# Mutating a nanobody against a bacterial ribosomal subunit interface protein

The nanobody covers a surface of the bacterial ribosomal subunit interface protein formed mainly by two helices, with neighbouring loops and strands at its edge.

Target sequence: MSIHLEFKNVRNSEAVTTHVHELFRELIQITEDRFAFHVSMSKLNEQHQVHINCTYNQKKLASSAEHVNLYKALSKGVDAMRTQVIRKSKQARAA

Starting nanobody: QVQLQESGGGLVQPGGSLRLSCAASGSDSDDNIMGWYRQAPGKQREPVAISFIGGFLYYAEPVKGRFTISRDNAQNKVYLQMNSLKPEDTAVYYCWLLDGNDMEESWGQGTQVTVSS

Predicted starting complex, target first:
């Protein structure tokens, strides 16, 4: 629901959609489902590219990752976004 | 080329159990997701259970608590343990694989499961 997916030159699949939602489960809990994430998946040659964007507390966060395997590219991209969100969450609480 | 071979279907009474098995070749277990779909007469093929990379499991609502999907990565096999079977579970069950490198689906030939008294 709060995760918006774009398939660019990648087969649109409900299974991939389900997988992305499961990868984001922790991140959605941390942000209390208050922020939307935009996930773009594309393939060029033999590489999958994943770009994730979120406007978190008026700050624009972005992560990107690539891998020959889409599932591994997605995992890397989500991990990188989680790291950024956690860091920004700590900054807000320290005030 | 990915090939899928199912087994384990058959005729069973309501309340009974069956275990489906599917062996995959042509795709590394680290690179794919596998699962089971089913198609009853006159209905569209629907997902039943899917085993994702990282150990996530999906179950369709009608089968939660009764069916268990499991995976043997070393043998590149997926299993579906079906307990407390009901007549509405009657369908052809298809093994399914989605490879994460080329994003191509692969389907088994199907195995009939019939639940009837």
């Amino acid at each position: 629901m709060s995760i918006h997916l774009e398939f660019k030159n990648v087969r649109n699949s409900e299974a991939v959609t389900t997988h992305v939602h499961e990868l984001f489960r922790e991140l959605i809990q941390i942000t209390e489902d208050r922020f939307a994430f935009h996930v773009s998946m594309s393939k060029l040659n033999e590489q999958h590219q994943v770009h994730i964007n979120c406007t978190y507390n008026q700050k624009k966060l972005a992560s990107s990752a690539e891998h020959v395997n889409l599932y591994k590219a997605l995992s890397k991209g989500v991990d990188a976004m989680r790291t950024q969100v956690i860091r920004k969450s700590k900054q807000a609480r320290a005030a | 080329q990915v090939q899928l071979q199912e087994s384990g279907g058959g005729l069973v009474q309501p309340g009974g159990s069956l275990r489906l098995s599917c062996a995959a070749s042509g795709s590394d277990s680290d690179d794919n997701i596998m699962g089971w779909y089913r198609q009853a007469p006159g209905k569209q093929r629907e997902p039943v259970a899917i085993s994702f990379i990282g150990g996530f499991l999906y179950y369709a609502e009608p089968v939660k608590g009764r069916f268990t999907i499991s995976r043997d990565n070393a043998q590149n096999k997926v299993y579906l343990q079906m307990n407390s079977l009901k007549p509405e579970d009657t369908a052809v069950y298809y093994c399914w694989l989605l490879d994460g490198n080329d994003m191509e689906e692969s389907w088994g030939q199907g195995t009939q499961v019939t639940v009837s008294s």

Residues are numbered sequentially along each chain, not by an antibody scheme. One target helix presents Ala15, Thr18, His19, Glu22 and Leu23, mostly to the nanobody's CDR2 loop. The other presents Leu70, Tyr71 and Lys72, just after Asn69, while target Arg11 and Lys43 meet CDR3. All structures and outcomes here are computed, with no measurements behind them.

Each design mutates the working design, the best nanobody so far.

1. Problem: If we swap in Asp102Pro, is the nanobody predicted to hold the target any differently? Solution: Yes, its predicted hold is far weaker. Asp102 in CDR3 only grazes target Lys43, yet with proline no reliable binding arrangement emerges. Proline restricts the backbone and may distort the loop.

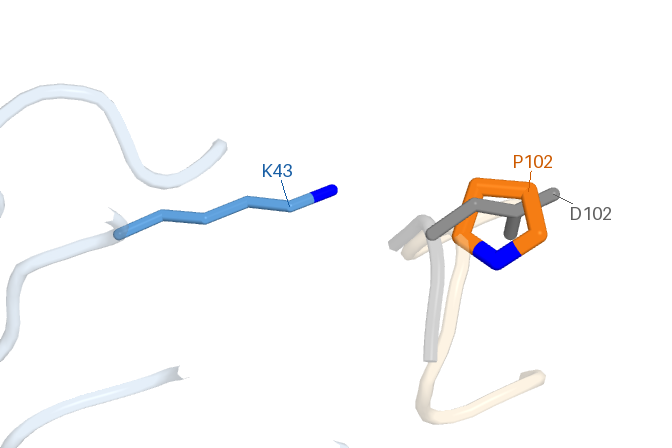
Asp102Pro, with the old side chain in gray, the new one in orange and target Lys43 in blue. Dashes in these pictures mark polar contacts in a single prediction; only those that persist from model to model count as bonds in the text.

2. Problem: Tell me whether Asp31Tyr affects predicted binding. Solution: It seems to: predicted binding weakens greatly. Asp31 in CDR1 makes a backbone hydrogen bond with target Asn69 and a salt bridge with target Lys72. The mutant cannot be placed with confidence, perhaps because a bulky ring fits this polar spot poorly.

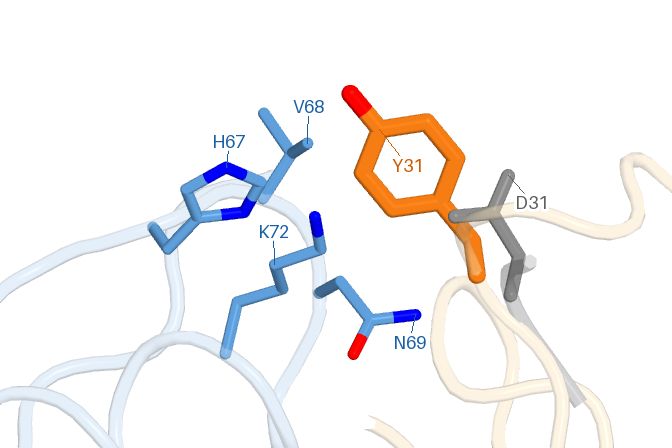
Asp31Tyr beside target His67, Val68, Asn69 and Lys72.

3. Problem: Is it true that Ile53Tyr would leave modelled binding unaffected? Solution: No, modelled binding rises. Ile53 in CDR2 rests against target Tyr71. Tyrosine keeps that contact and also reaches target Lys72, which gains a salt bridge with binder Asp30. The ring plausibly covers more of the helix, including the lysine's hydrocarbon stem. This becomes the working design.

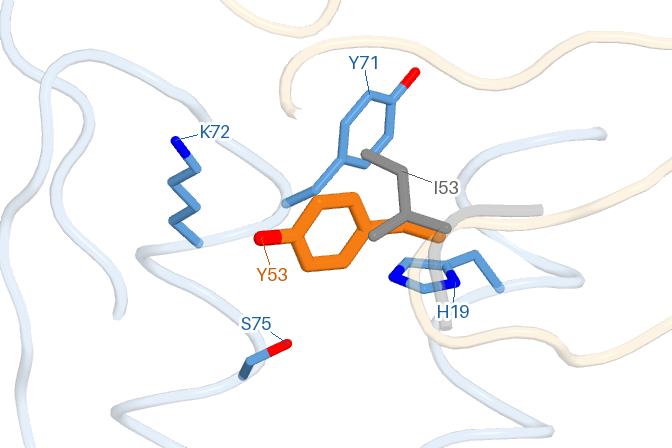
Ile53Tyr among target His19, Tyr71, Lys72 and Ser75.

4. Problem: True or false: relative to the working design, Tyr53Pro is expected to favor binding. Solution: False; it is expected to disfavor binding strongly. The ring lying against target Tyr71 and Lys72 is removed, and the complex becomes uncertain. Proline probably lacks the reach and may also bend CDR2.

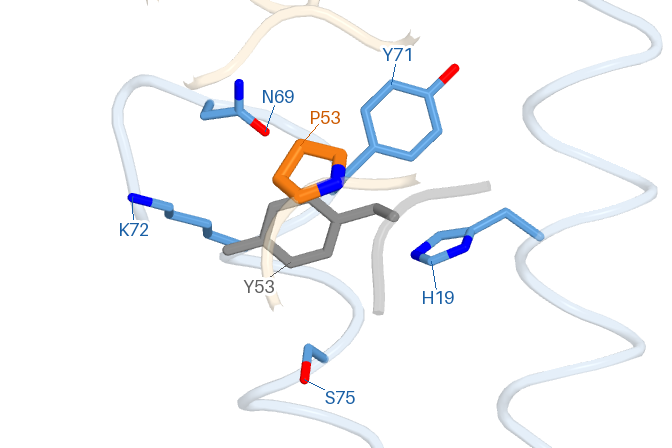
Tyr53Pro with target His19, Tyr71 and Lys72.

5. Problem: With Asp31Val swapped in, does the modelled hold on the target change? Solution: Yes, the modelled hold loosens. Valine preserves the backbone hydrogen bond with target Asn69, but target Lys72 loses its salt bridges to both binder Asp31 and Asp30. Leaving that lysine without an acidic partner may be the cost.

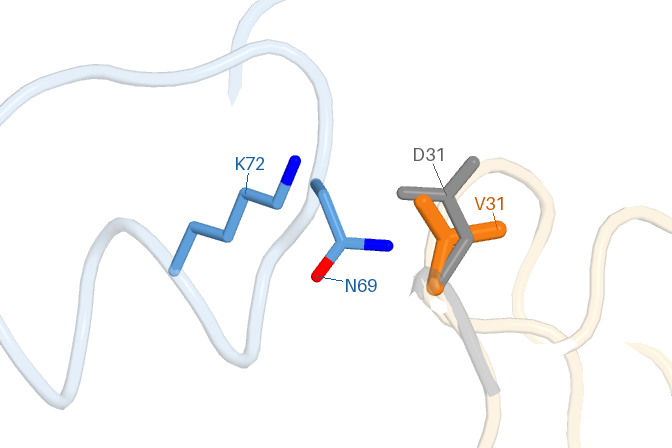
Asp31Val next to target Asn69 and Lys72.

6. Problem: Tell me whether Tyr53Ile/Met103Phe affects computed binding. Solution: It seems to: computed binding weakens sharply. Tyr53 contacts target Tyr71 and Lys72, while Met103 in CDR3 sits against target Leu70 and makes a backbone hydrogen bond with target Arg11. The mutant has no dependable placement. Restoring isoleucine undoes an earlier gain, but this pair alone cannot apportion the loss.

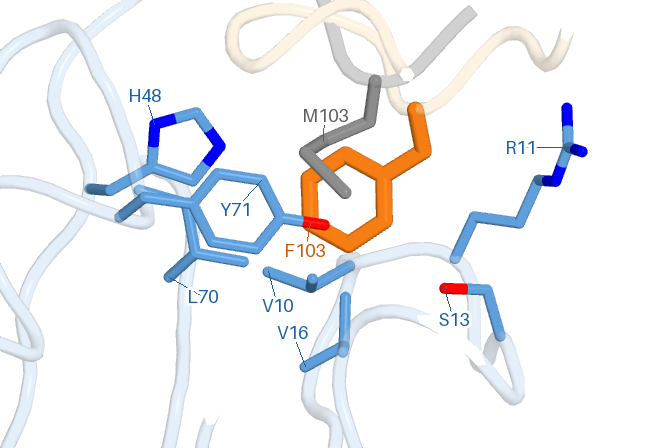
The Met103Phe mutation of this pair, with target Arg11, Val16, Leu70 and Tyr71.

7. Problem: Is it true that Tyr53Leu would leave predicted binding unaffected? Solution: No, predicted binding drops a long way. Leucine still touches target Tyr71 but no longer Lys72, which also loses its salt bridge with binder Asp30. Binder Tyr58 gains a contact with target Thr18. The ring appears to matter, though these contacts do not fully explain so large a drop.

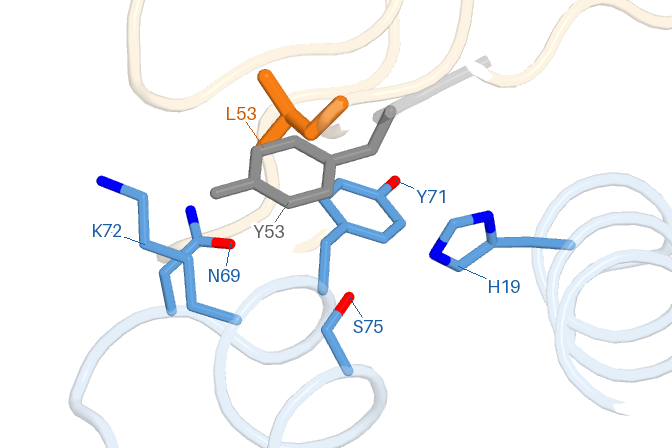
Tyr53Leu facing target His19, Tyr71 and Lys72.

8. Problem: True or false: Asn101Leu/Asp102Gly is predicted to improve on the working design's binding. Solution: False; it is predicted to bind far more weakly. Asn101 hydrogen-bonds to target Asn69 and has a backbone hydrogen bond with target Lys43, which Asp102 brushes. No convincing complex remains. Leucine lacks the polar amide and glycine may loosen CDR3, so either could be responsible.

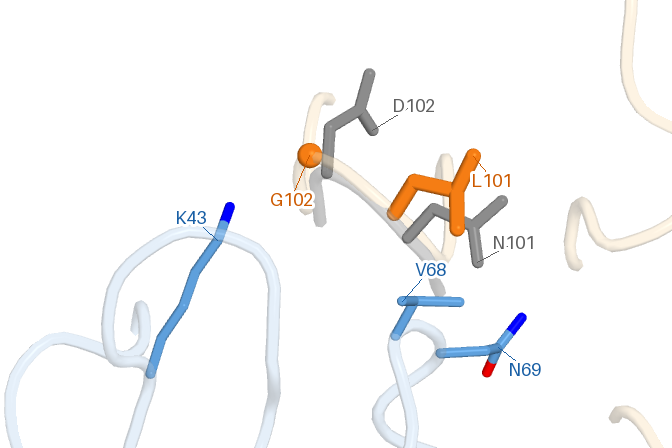
Asn101Leu/Asp102Gly near target Lys43, Val68 and Asn69.

9. Problem: If we swap in Tyr53His/Asn101Ser, is the nanobody expected to hold on differently? Solution: Yes, the expected hold is much poorer. Both side chains shrink, one facing target Tyr71 and Lys72, the other target Asn69, and the nanobody's position becomes doubtful. Lost reach is a possible cause, but neither mutation is isolated.

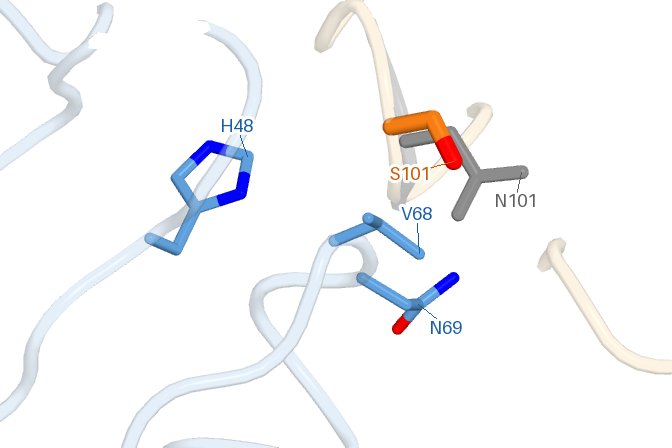
The Asn101Ser mutation of this pair, with target His48, Val68 and Asn69.

10. Problem: Tell me whether Met103Phe alone affects modelled binding. Solution: It seems to: modelled binding weakens severely. Even with Tyr53 present, no trustworthy arrangement is found, so this mutation could suffice to explain design 6. Flexible methionine presumably fits against target Leu70 in a way that a rigid ring cannot.

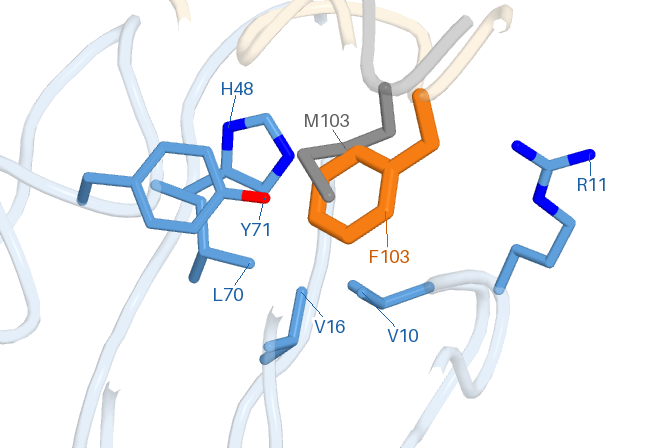
Met103Phe among target Arg11, Val16, His48, Leu70 and Tyr71.

11. Problem: Is it true that Glu104Ile would leave computed binding unaffected? Solution: Yes, computed binding is essentially unaffected. Glu104 in CDR3 forms a salt bridge with target Arg11, whereas isoleucine makes no lasting contact. The bridge may be worth little, or a contact gained between binder Phe56 and target Leu23 may offset it. The working design keeps Glu104.

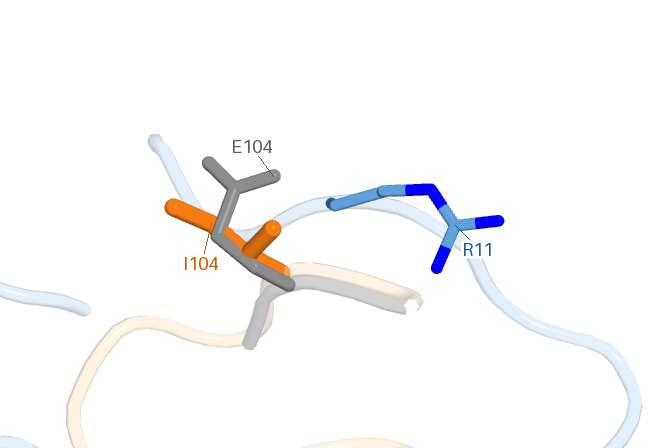
Glu104Ile beside target Arg11.

12. Problem: True or false: relative to the working design, Phe56His is expected to favor binding. Solution: True, predicted binding improves. In the working design, Phe56 of CDR2 lies against target Glu22; histidine touches both Glu22 and Leu23. Binder Tyr58 also meets target Thr18, while binder Phe52 leaves target Ala15. A smaller, polar ring may better suit the acidic neighbour. His56 is carried forward.

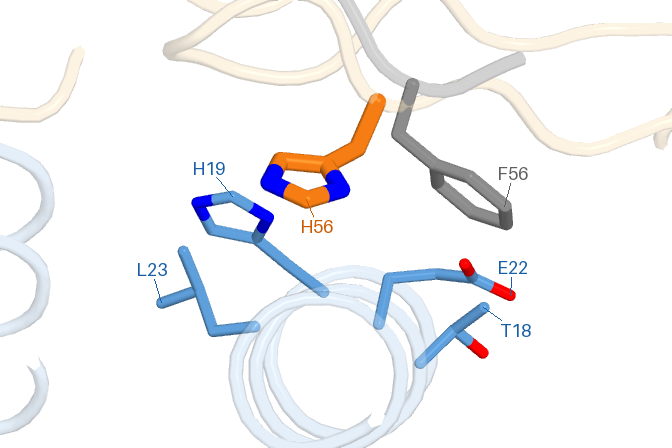
Phe56His along target Thr18, His19, Glu22 and Leu23.

13. Problem: With Leu98Asn swapped in, does the predicted hold change? Solution: Yes, the predicted hold weakens. Leu98 in CDR3 makes a backbone hydrogen bond with target Tyr71. Asparagine hydrogen-bonds to and leans on that tyrosine, which binder Met103 now touches too. However, binder His56 loses target Glu22, and binder Asn101 loses its bond with target Lys43. Local gains seem to come at the expense of the wider fit.

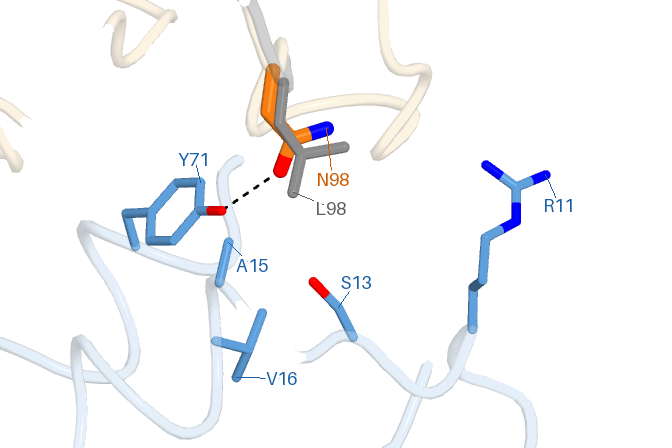
Leu98Asn with target Arg11, Ala15, Val16 and Tyr71.

14. Problem: Tell me whether Gly100Asn affects computed binding. Solution: It seems to: computed binding becomes far weaker. Gly100 in CDR3 pairs backbone to backbone with target Leu70 through a hydrogen bond, and the mutant cannot be reliably positioned. This close approach may leave no room for a side chain, or may need glycine's backbone freedom.

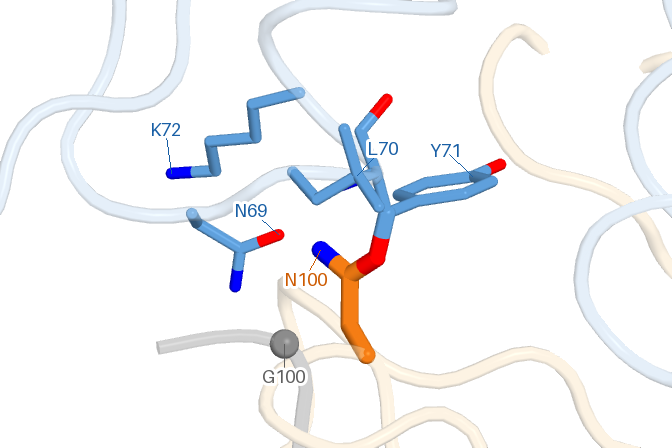
Gly100Asn by target Asn69, Leu70, Tyr71 and Lys72.

15. Problem: Is it true that Asp31Gln/Phe52Leu would leave predicted binding unaffected? Solution: No, predicted binding rises. Gln31 keeps the backbone hydrogen bond with target Asn69 but gives up the salt bridge with target Lys72. Unlike in design 5, binder Asp30 still pairs with that lysine. Position 52 in CDR2 shifts from target Thr18 and His19 to His19 and Glu22. Binder Tyr53 now reaches His19 too, and binder Asn101 nestles against Asn69. The loops may settle more snugly, though neither mutation can be credited alone. Both enter the working design.

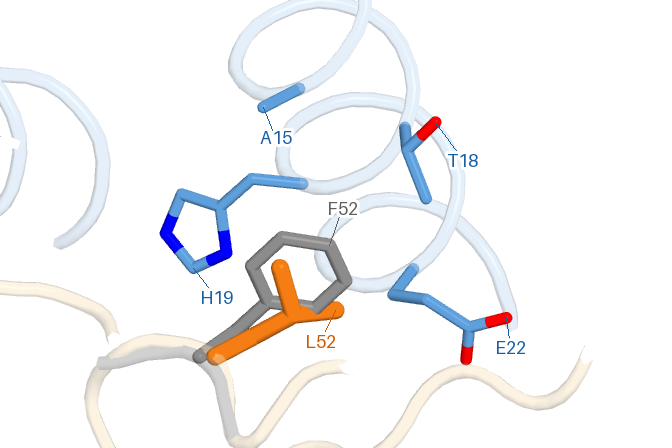
The Phe52Leu mutation of this pair, with target Ala15, Thr18, His19 and Glu22.

16. Problem: True or false: relative to the working design, Tyr53Ser/Gly100Asp is predicted to favor binding. Solution: False; it is predicted to disfavor binding heavily. Serine removes the ring spanning target His19, Tyr71 and Lys72, while aspartate adds bulk and charge where the backbone meets target Leu70. No credible complex results, and either change might explain why.

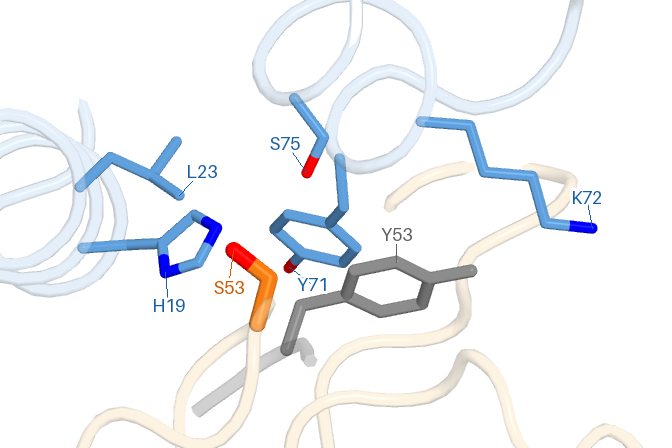
The Tyr53Ser mutation of this pair, laid onto the earlier design's pose, with target His19, Tyr71 and Lys72.

The best overall is design 15, which carries Asp31Gln/Phe52Leu/Ile53Tyr/Phe56His. It is predicted to bind far better than the start, with a confidently modelled interface.

Final nanobody: QVQLQESGGGLVQPGGSLRLSCAASGSDSDQNIMGWYRQAPGKQREPVAISLYGGHLYYAEPVKGRFTISRDNAQNKVYLQMNSLKPEDTAVYYCWLLDGNDMEESWGQGTQVTVSS

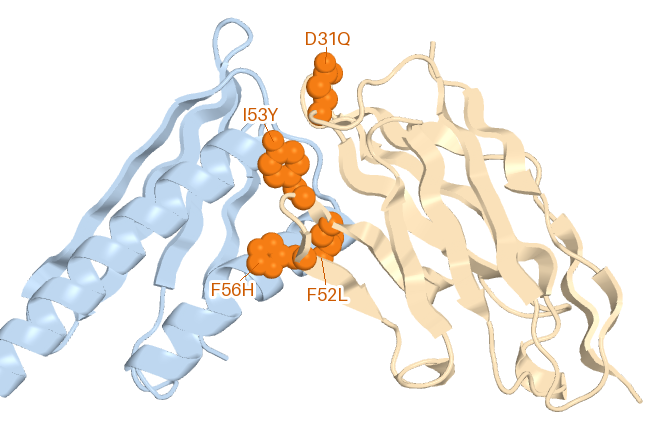
The whole final complex, with the target in pale blue, the nanobody in pale orange and side chains that differ from the start as orange spheres.

Against this target, the predictions favor tyrosine at binder position 53, spanning both helices through target His19, Tyr71 and Lys72. They favor histidine at 56 beside target Glu22 and, as a pair, leucine at 52 with glutamine at 31, while binder Asp30 supplies an acidic partner for Lys72. In CDR3, they favor keeping Leu98 by target Tyr71, tiny Gly100 and flexible Met103 by target Leu70, and probably polar Asn101 by target Asn69, although it is only mutated in pairs. Binder Glu104 appears replaceable. The changes they disfavor are proline at 53 or 102, aliphatic side chains at 53, tyrosine or valine at 31, asparagine at 98, an added side chain at 100 and phenylalanine at 103.